Engineer: The target is the bacterial ribosome-associated translation inhibitor RaiA: MIEAITITGIKYDLDDTTKKYVTKKIGRLDRYLPKHARKSVTADVRLKEVNKDHGNKYEAEVVLTVPGGVVEASDSTVNMLAAVDIVEMKLMTQLRKYKQATMPHVGSRGVLSRFKRSYARES

The starting design is an 88-residue minibinder: GKDEEFVRLVEEFIRKARKYRNNPKVRELLERLERAAEEYKRAAREGDDREKARVIVEIQKIRSNLMEYVWEDEELQRLAIRIIYAGS

A model of the two together, with the target as the first chain:
Amino acid sequence: MIEAITITGIKYDLDDTTKKYVTKKIGRLDRYLPKHARKSVTADVRLKEVNKDHGNKYEAEVVLTVPGGVVEASDSTVNMLAAVDIVEMKLMTQLRKYKQATMPHVGSRGVLSRFKRSYARES
Amino acid sequence: GKDEEFVRLVEEFIRKARKYRNNPKVRELLERLERAAEEYKRAAREGDDREKARVIVEIQKIRSNLMEYVWEDEELQRLAIRIIYAGS
């Protein structure tokens, strides 16, 4: 489970039920990372109430800091917990791509997949 | 309408997730999801908006637990997102 999670309410009253829900849903996202990234991942969660004029919209924004970069997603709905669910799903998709991009290929070239060409083109 | 779209998406998710039934946890969750989909249809026919809201919460919880086991399936991920929006 991700241990470094910060949850901030922005013009949104953050109660214990919502904190527990977010911690459970976002905190389990480390399982979708390669092993070496799991211990260093951090999560910054921002929960906002927006556009009060025509009914409330609730925005969830999550930023995961991982080795080599940042994975982030946001969404808004009429229900804060639904917004968190959508953001979790979006992050799962991005973490799968991150894991695939950082793992050696294993197919028919299994062990040799770590043999890489060094093109020292740095721009 | 909205009730029919939500149920259609949930039932499609169940159908496409059946290939993972060799996992007993997935099989149990799919059985629960099937029962919850039937509860939703009954509440919708009866116009019971409070029961519909309760069952939507239950369906979304079961769907979320299922995704822990099938998260690599892109089609199920897309269905799950549509179910979340349709039940919002």
């Amino acid at each position: 489970m991700i241990e470094a999670i910060t949850i901030t309410g922005i013009k949104y009253d953050l109660d214990d039920t919502t904190k527990k829900y977010v911690t459970k849903k976002i905190g389990r996202l480390d399982r979708y990372l390669p092993k070496h990234a799991r211990k260093s991942v951090t999560a910054d969660v921002r929960l906002k109430e927006v556009n009060k004029d025509h009914g409330n919209k609730y925005e969830a924004e999550v930023v995961l800091t991982v080795p080599g970069g940042v994975v982030e997603a946001s969404d808004s709905t009429v229900n804060m917990l639904a917004a968190v669910d959508i953001v979790e799903m979006k992050l799962m998709t991005q973490l799968r791509k991150y894991k695939q991009a950082t793992m050696p290929h294993v197919g028919s070239r299994g062990v040799l997949s770590r043999f890489k060409r060094s093109y020292a083109r740095e721009s | 309408g909205k009730d029919e779209e939500f149920v259609r998406l949930v039932e499609e998710f169940i159908r496409k997730a059946r290939k993972y039934r060799n996992n007993p946890k997935v099989r149990e969750l799919l059985e629960r999801l099937e029962r919850a989909a039937e509860e939703y249809k009954r509440a919708a026919r009866e116009g019971d908006d409070r029961e519909k809201a309760r069952v939507i919460v239950e369906i979304q919880k079961i769907r979320s637990n299922l995704m822990e086991y099938v998260w690599e399936d892109e089609e199920l991920q897309r269905l799950a997102i549509r179910i979340i929006y349709a039940g919002s």

Where do they meet?

Analyst: Mostly on the target's helices, where I86, M89 and M92 offer nonpolar surface near the positive K25, R28, R31, K90 and R96 and the negative D85 and D75, the last on a strand. The binder uses helices 3 and 4 and the loop between them. All structures and binding changes here are computed predictions, not observations.

Engineer: What is the expected effect of E68→Q with Y85→R?

Analyst: A large predicted gain, so this candidate becomes the current lead. On helix 3, Q68 trades salt bridges with target R28 and R31 for packing on R28 and a hydrogen bond to R31. On helix 4, R85 turns a hydrogen bond with target D75 into a salt bridge and still rests on target I86, though near the positive K90. The new charge pair plausibly helps, but either substitution could be responsible.

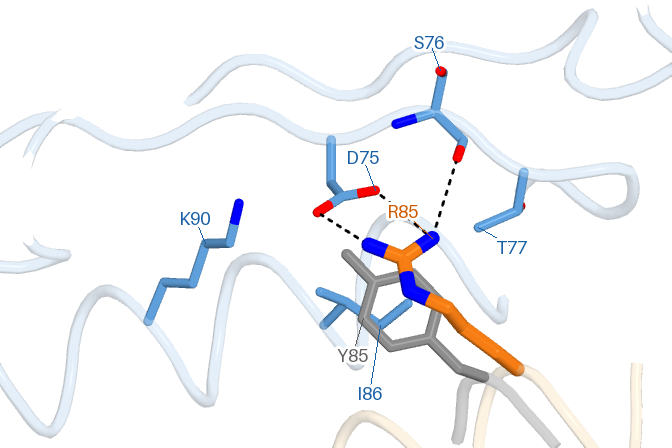
Y85→R, with the old side chain gray, the new one orange, and target residues including D75, I86 and K90 blue. Here and below, any dashes link polar atoms that lie close in one sampled model; the text follows the consensus of the predictions, so the two can differ.

Engineer: Would S64→Q with I84→H hold the target more firmly?

Analyst: No, far less firmly, by prediction. In the current lead, S64 hydrogen-bonds to target K25 and R28, while I84 on helix 4 lies against target A82, D85 and I86. The candidate has no reliable bound arrangement, so I can't say which change does the damage.

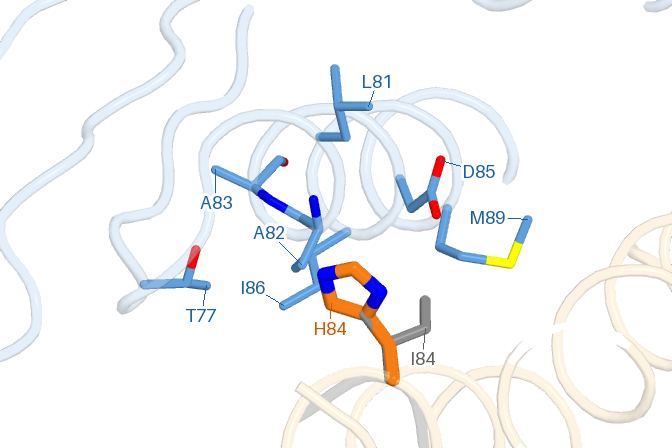
I84→H laid onto the earlier pose, near target A82, D85 and I86.

Engineer: How does I81→Y change affinity?

Analyst: It is predicted to lower it sharply. I81, on helix 4, nestles against target I86 and M89, whereas tyrosine reaches only I86. I infer that this spot suits a compact aliphatic side chain better than a broad ring.

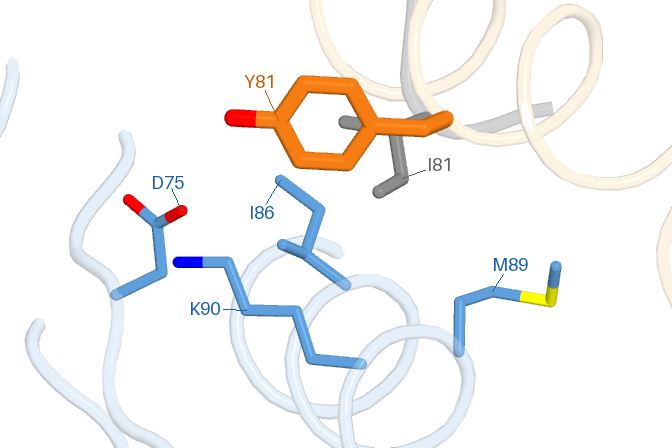
I81→Y beside target I86, M89 and K90.

Engineer: Would S64→M with Q68→H strengthen the grip?

Analyst: No, the modelled grip weakens. M64 gives up serine's hydrogen bonds and only grazes target K25. H68 leaves target R28 and R31 to hydrogen-bond with R96, and the binder's W71 shifts from target Y32 to T93. The binder seems to settle differently, away from that positive patch.

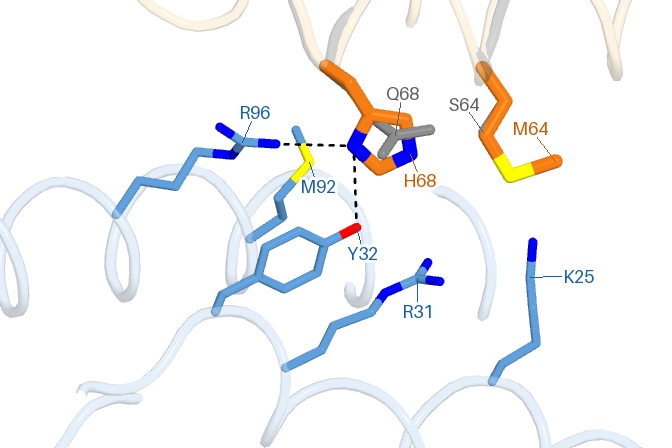
Q68→H and S64→M, with the old binder laid onto the new pose, near target K25, R31 and R96.

Engineer: Does a candidate with Q77→D and S88→N bind better or worse?

Analyst: Much worse, the prediction says. Q77 on helix 4 touches and hydrogen-bonds to target T93, while the terminal S88 only brushes target V78 and A82. No dependable placement emerges afterward. Aspartate may be too short to do glutamine's job, but its effect isn't isolated.

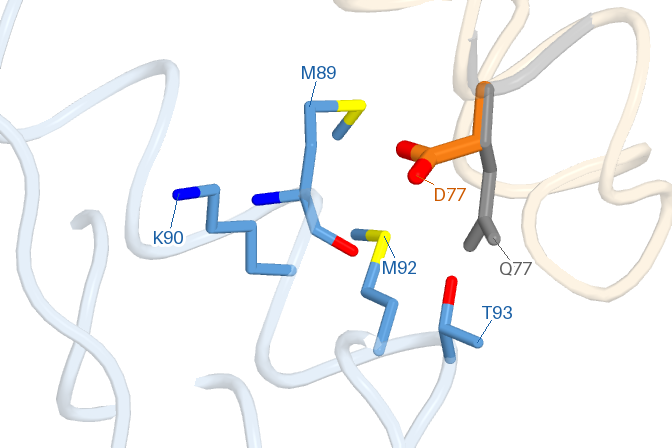
Q77→D laid onto the earlier pose, near target M89, M92 and T93.

Engineer: Does S64→A with E72→Y impair binding?

Analyst: Yes, predicted binding is badly impaired. Alanine lacks the hydroxyl that bonds to target K25 and R28, and tyrosine loses the contact that the loop's E72 makes with target R96. Neither finds a lasting partner, so either loss could matter.

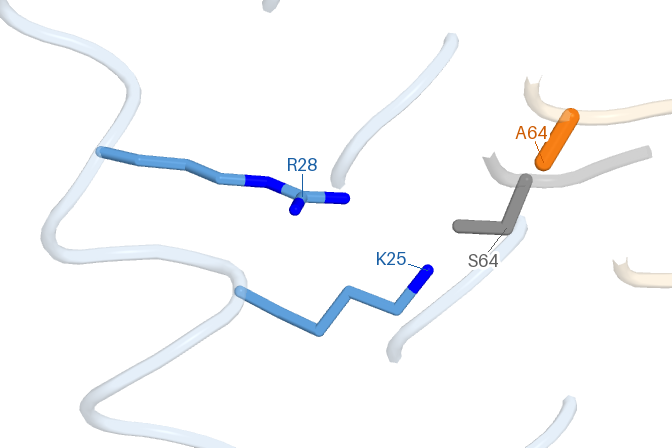
S64→A beside target K25 and R28.

Engineer: What should I expect from W71→F with I84→L?

Analyst: Expect a steep drop in binding, with no trustworthy pose. The loop's W71 spans target Y32, M92 and R96, and phenylalanine offers a smaller ring. Leucine branches differently from isoleucine, which could spoil the fit at target A82 and I86. Staying hydrophobic at both positions is apparently not enough.

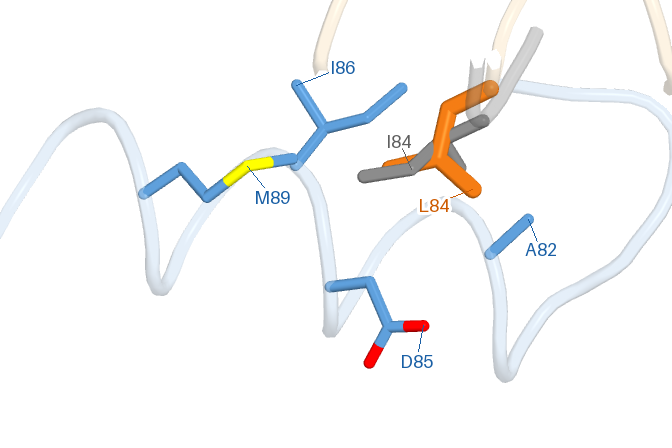
I84→L beside target A82, D85 and I86.

Engineer: With E74→A and Q77→E, would the binder hold on more firmly?

Analyst: No, less firmly in the model. Alanine removes helix 4's salt bridge to target R96. E77 keeps the hydrogen bond to target T93 and touches M89, but the binder's S64 and Q68 lose their bonds to target K25, R28 and R31. The cost can't be pinned on one change.

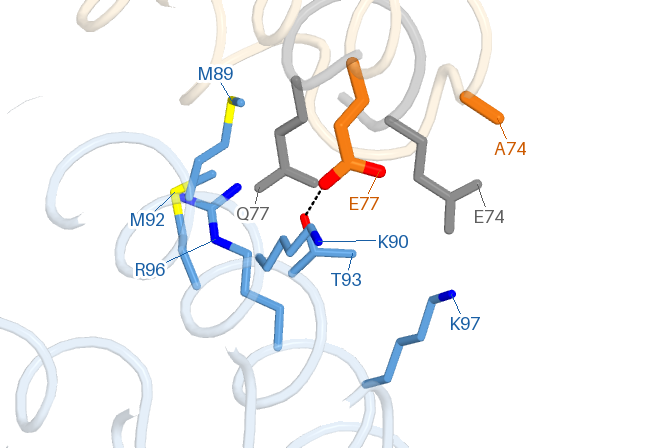
Q77→E and E74→A near target M89, T93 and R96.

Engineer: What does I84→K do to affinity?

Analyst: It probably lowers it greatly, and the model can't place the binder with confidence. Lysine might look like a partner for target D85, but isoleucine also covers target A82 and I86. This lone substitution suggests that close nonpolar packing matters more here than a possible charge pair.

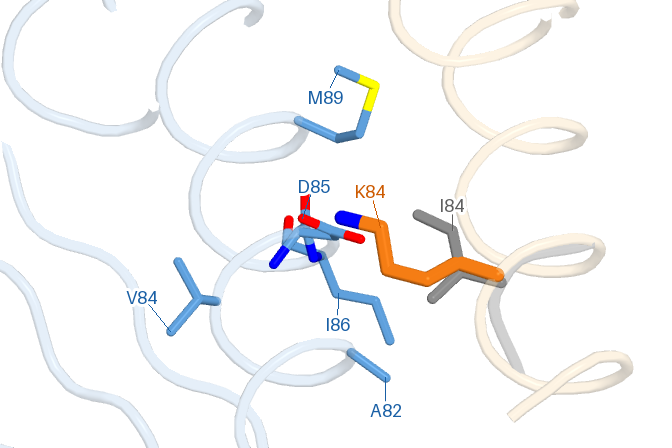
I84→K laid onto the earlier pose, near target A82, D85 and I86.

Engineer: Would W71→L with I81→F tighten the grip?

Analyst: No, it is predicted to loosen greatly, leaving the pose uncertain. Leucine has much less surface than tryptophan to spread over target Y32, M92 and R96. Phenylalanine puts a ring by target I86 and M89, where tyrosine already fares poorly. Both may contribute.

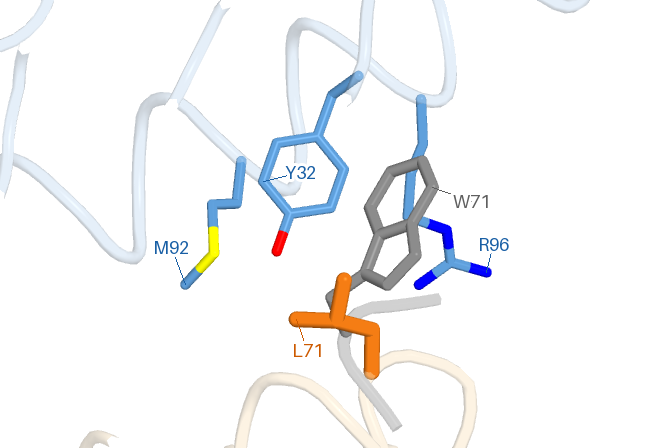
W71→L beside target Y32, M92 and R96.

Engineer: Is E74→K better or worse than the current lead?

Analyst: Neither; computed binding is about the same, and the lead stands. The salt bridge to target R96 goes, lysine sits near the like-charged target K97, and the binder's S64 and Q68 lose hydrogen bonds. Meanwhile its W71 picks up target T93, K97 and Q100, which may compensate. Those polar links seem replaceable.

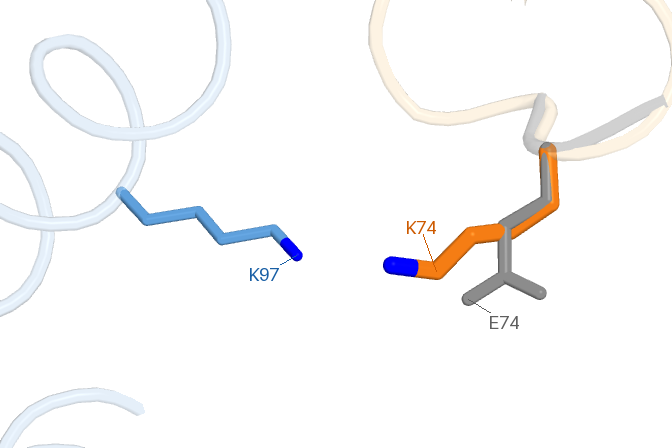
E74→K near target K97, with the old binder laid onto the new pose.

Engineer: Does Y69→E with A80→S impair binding?

Analyst: No, predicted binding improves, and this becomes the current lead. Position 69 on helix 3 has no lasting target contact either way. On helix 4, S80 rests on target M89 as alanine does, and the binder's Q77 gains a hydrogen bond to that residue's backbone. The contacts don't show which substitution helps.

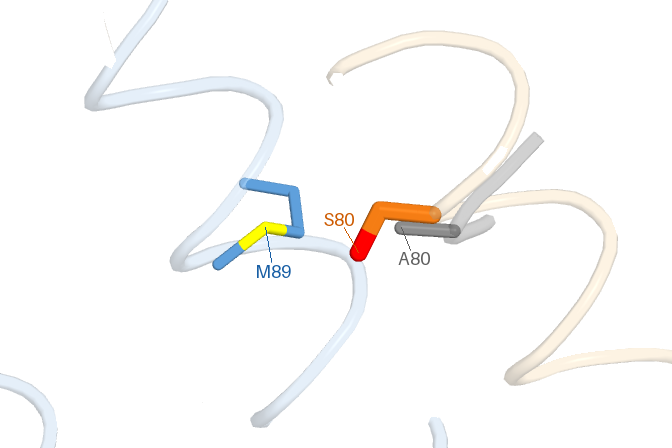
A80→S beside target M89.

Engineer: What effect is expected from Q77→Y with S80→I?

Analyst: Binding is expected to fall heavily, and no convincing complex forms. Q77 and S80 both sit against target M89, with Q77 also touching T93. Enlarging both may crowd this part of the target's helix.

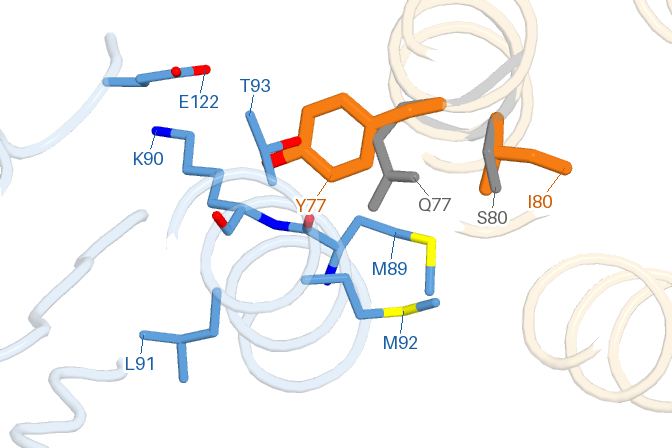
Q77→Y and S80→I laid onto the earlier pose, near target M89, M92 and T93.

Engineer: Would M67→L with S80→P give a firmer hold?

Analyst: No, a far weaker one is predicted, without a reliable pose. M67 on helix 3 and S80 both lean on target M89. Leucine has less reach than methionine, and proline tends to disrupt a helix, so either could undo that packing.

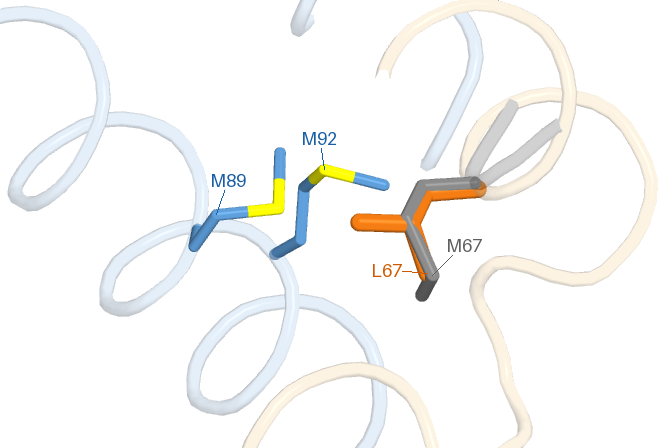
M67→L laid onto the earlier pose, near target M89 and M92.

Engineer: How does affinity respond to R63→G with M67→Q?

Analyst: It probably falls a long way, and the binder's placement is unresolved. Glycine removes a like-charge pairing with target K25, but may destabilize helix 3. Glutamine puts a polar amide where methionine meets target M89. Any relief from repulsion appears to be outweighed.

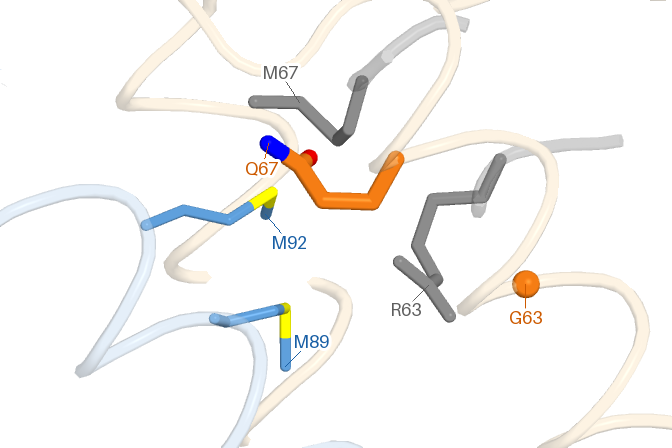
M67→Q, from the candidate that also carries R63→G, beside target M89 and M92.

Engineer: Would E72→Y with I81→T strengthen binding?

Analyst: No, modelled binding weakens greatly. Y72 makes a backbone hydrogen bond with target R96, and the binder's R63 gains a salt bridge to target D85. But the smaller, polar T81 keeps only target I86, and positions 77, 80 and 81 all lose target M89. The new polar links apparently can't make up for that.

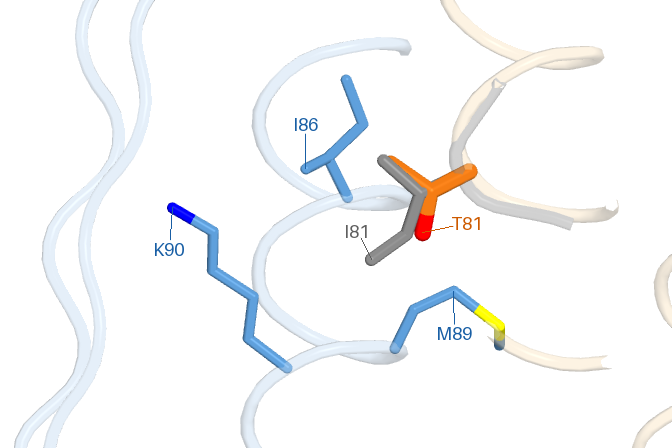
I81→T beside target I86, M89 and K90.

Engineer: Does E74→R with I81→Y come out better or worse?

Analyst: Far worse in predicted binding. R74 loses target R96, and the binder's Q68 and Q77 lose hydrogen bonds to target R31 and M89. Here Y81 touches target I86, M89 and K90, so tyrosine's trouble is probably a matter of fit, beyond simply missing M89.

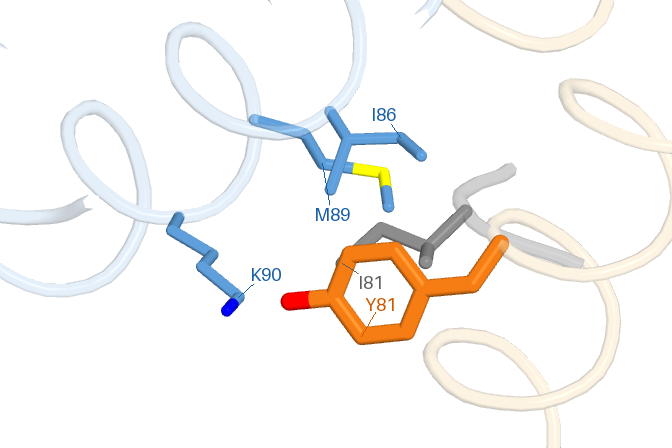
I81→Y beside target I86, M89 and K90.

Engineer: Does Q77→K impair binding?

Analyst: No, it improves computed binding, and this candidate becomes the current lead. Lysine gives up the hydrogen bond to target M89's backbone but lies along M89, M92 and T93. The binder's E74 also gains packing and a hydrogen bond with target T93. Lysine's long, flexible carbon chain likely suits this partly nonpolar surface.

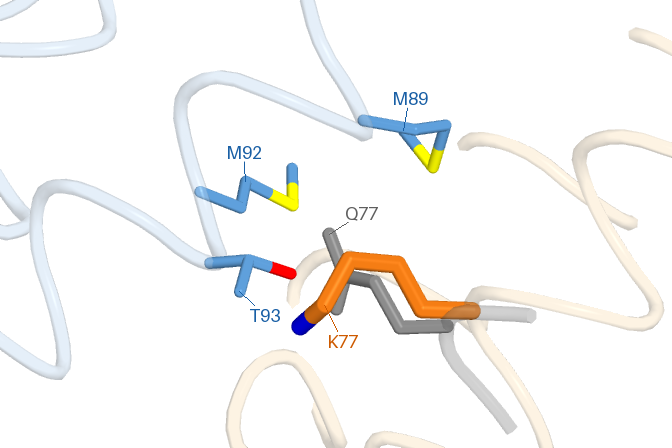
Q77→K beside target M89, M92 and T93.

Engineer: What is the expected effect of M67→I?

Analyst: It is expected to diminish binding. Isoleucine still touches target M89, but the binder's K77 no longer does. Methionine's unbranched chain may let these neighbors share that surface more easily.

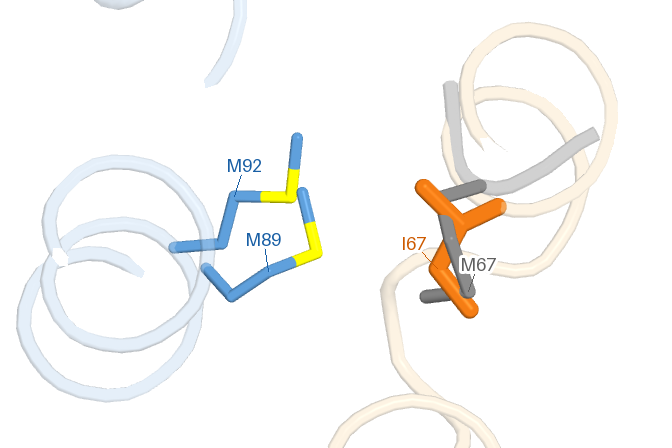
M67→I beside target M89 and M92.

Engineer: Which design is best overall?

Analyst: The one carrying E68→Q, Y85→R, Y69→E, A80→S and Q77→K. It is predicted to bind far better than the start, with a confidently modelled interface: GKDEEFVRLVEEFIRKARKYRNNPKVRELLERLERAAEEYKRAAREGDDREKARVIVEIQKIRSNLMQEVWEDEELKRLSIRIIRAGS

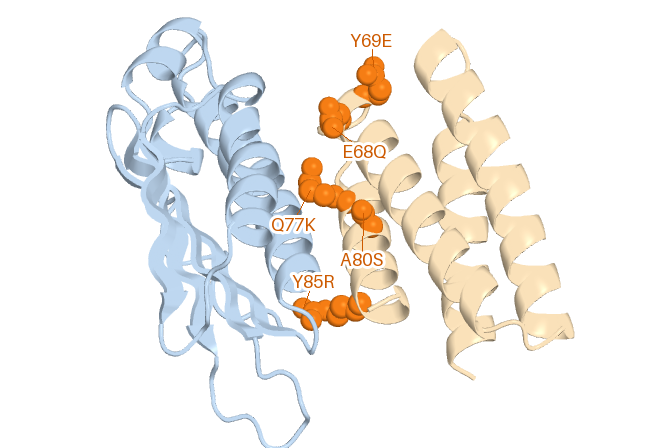
The whole final complex, target pale blue and binder pale orange, with side chains that differ from the start as orange spheres.

Engineer: So what does this target want from a binder?

Analyst: The predictions favor well-fitted packing around target I86, M89 and M92. That means flexible methionine at binder position 67, isoleucine at 81 and 84, and lysine's long chain at 77, each supported by a single substitution. Tryptophan at 71 and a small residue at 80 also look preferable, though that evidence comes from paired changes.

At the edges, the best design uses S64 and Q68 to hydrogen-bond with target K25 and R31, and R85 to pair with target D75. Position 74 is more forgiving, accepting lysine as well as glutamate. The predictions argue against rings at 81, a charge at 84, branching at 67, and trading packing on target M89 for extra polar contacts.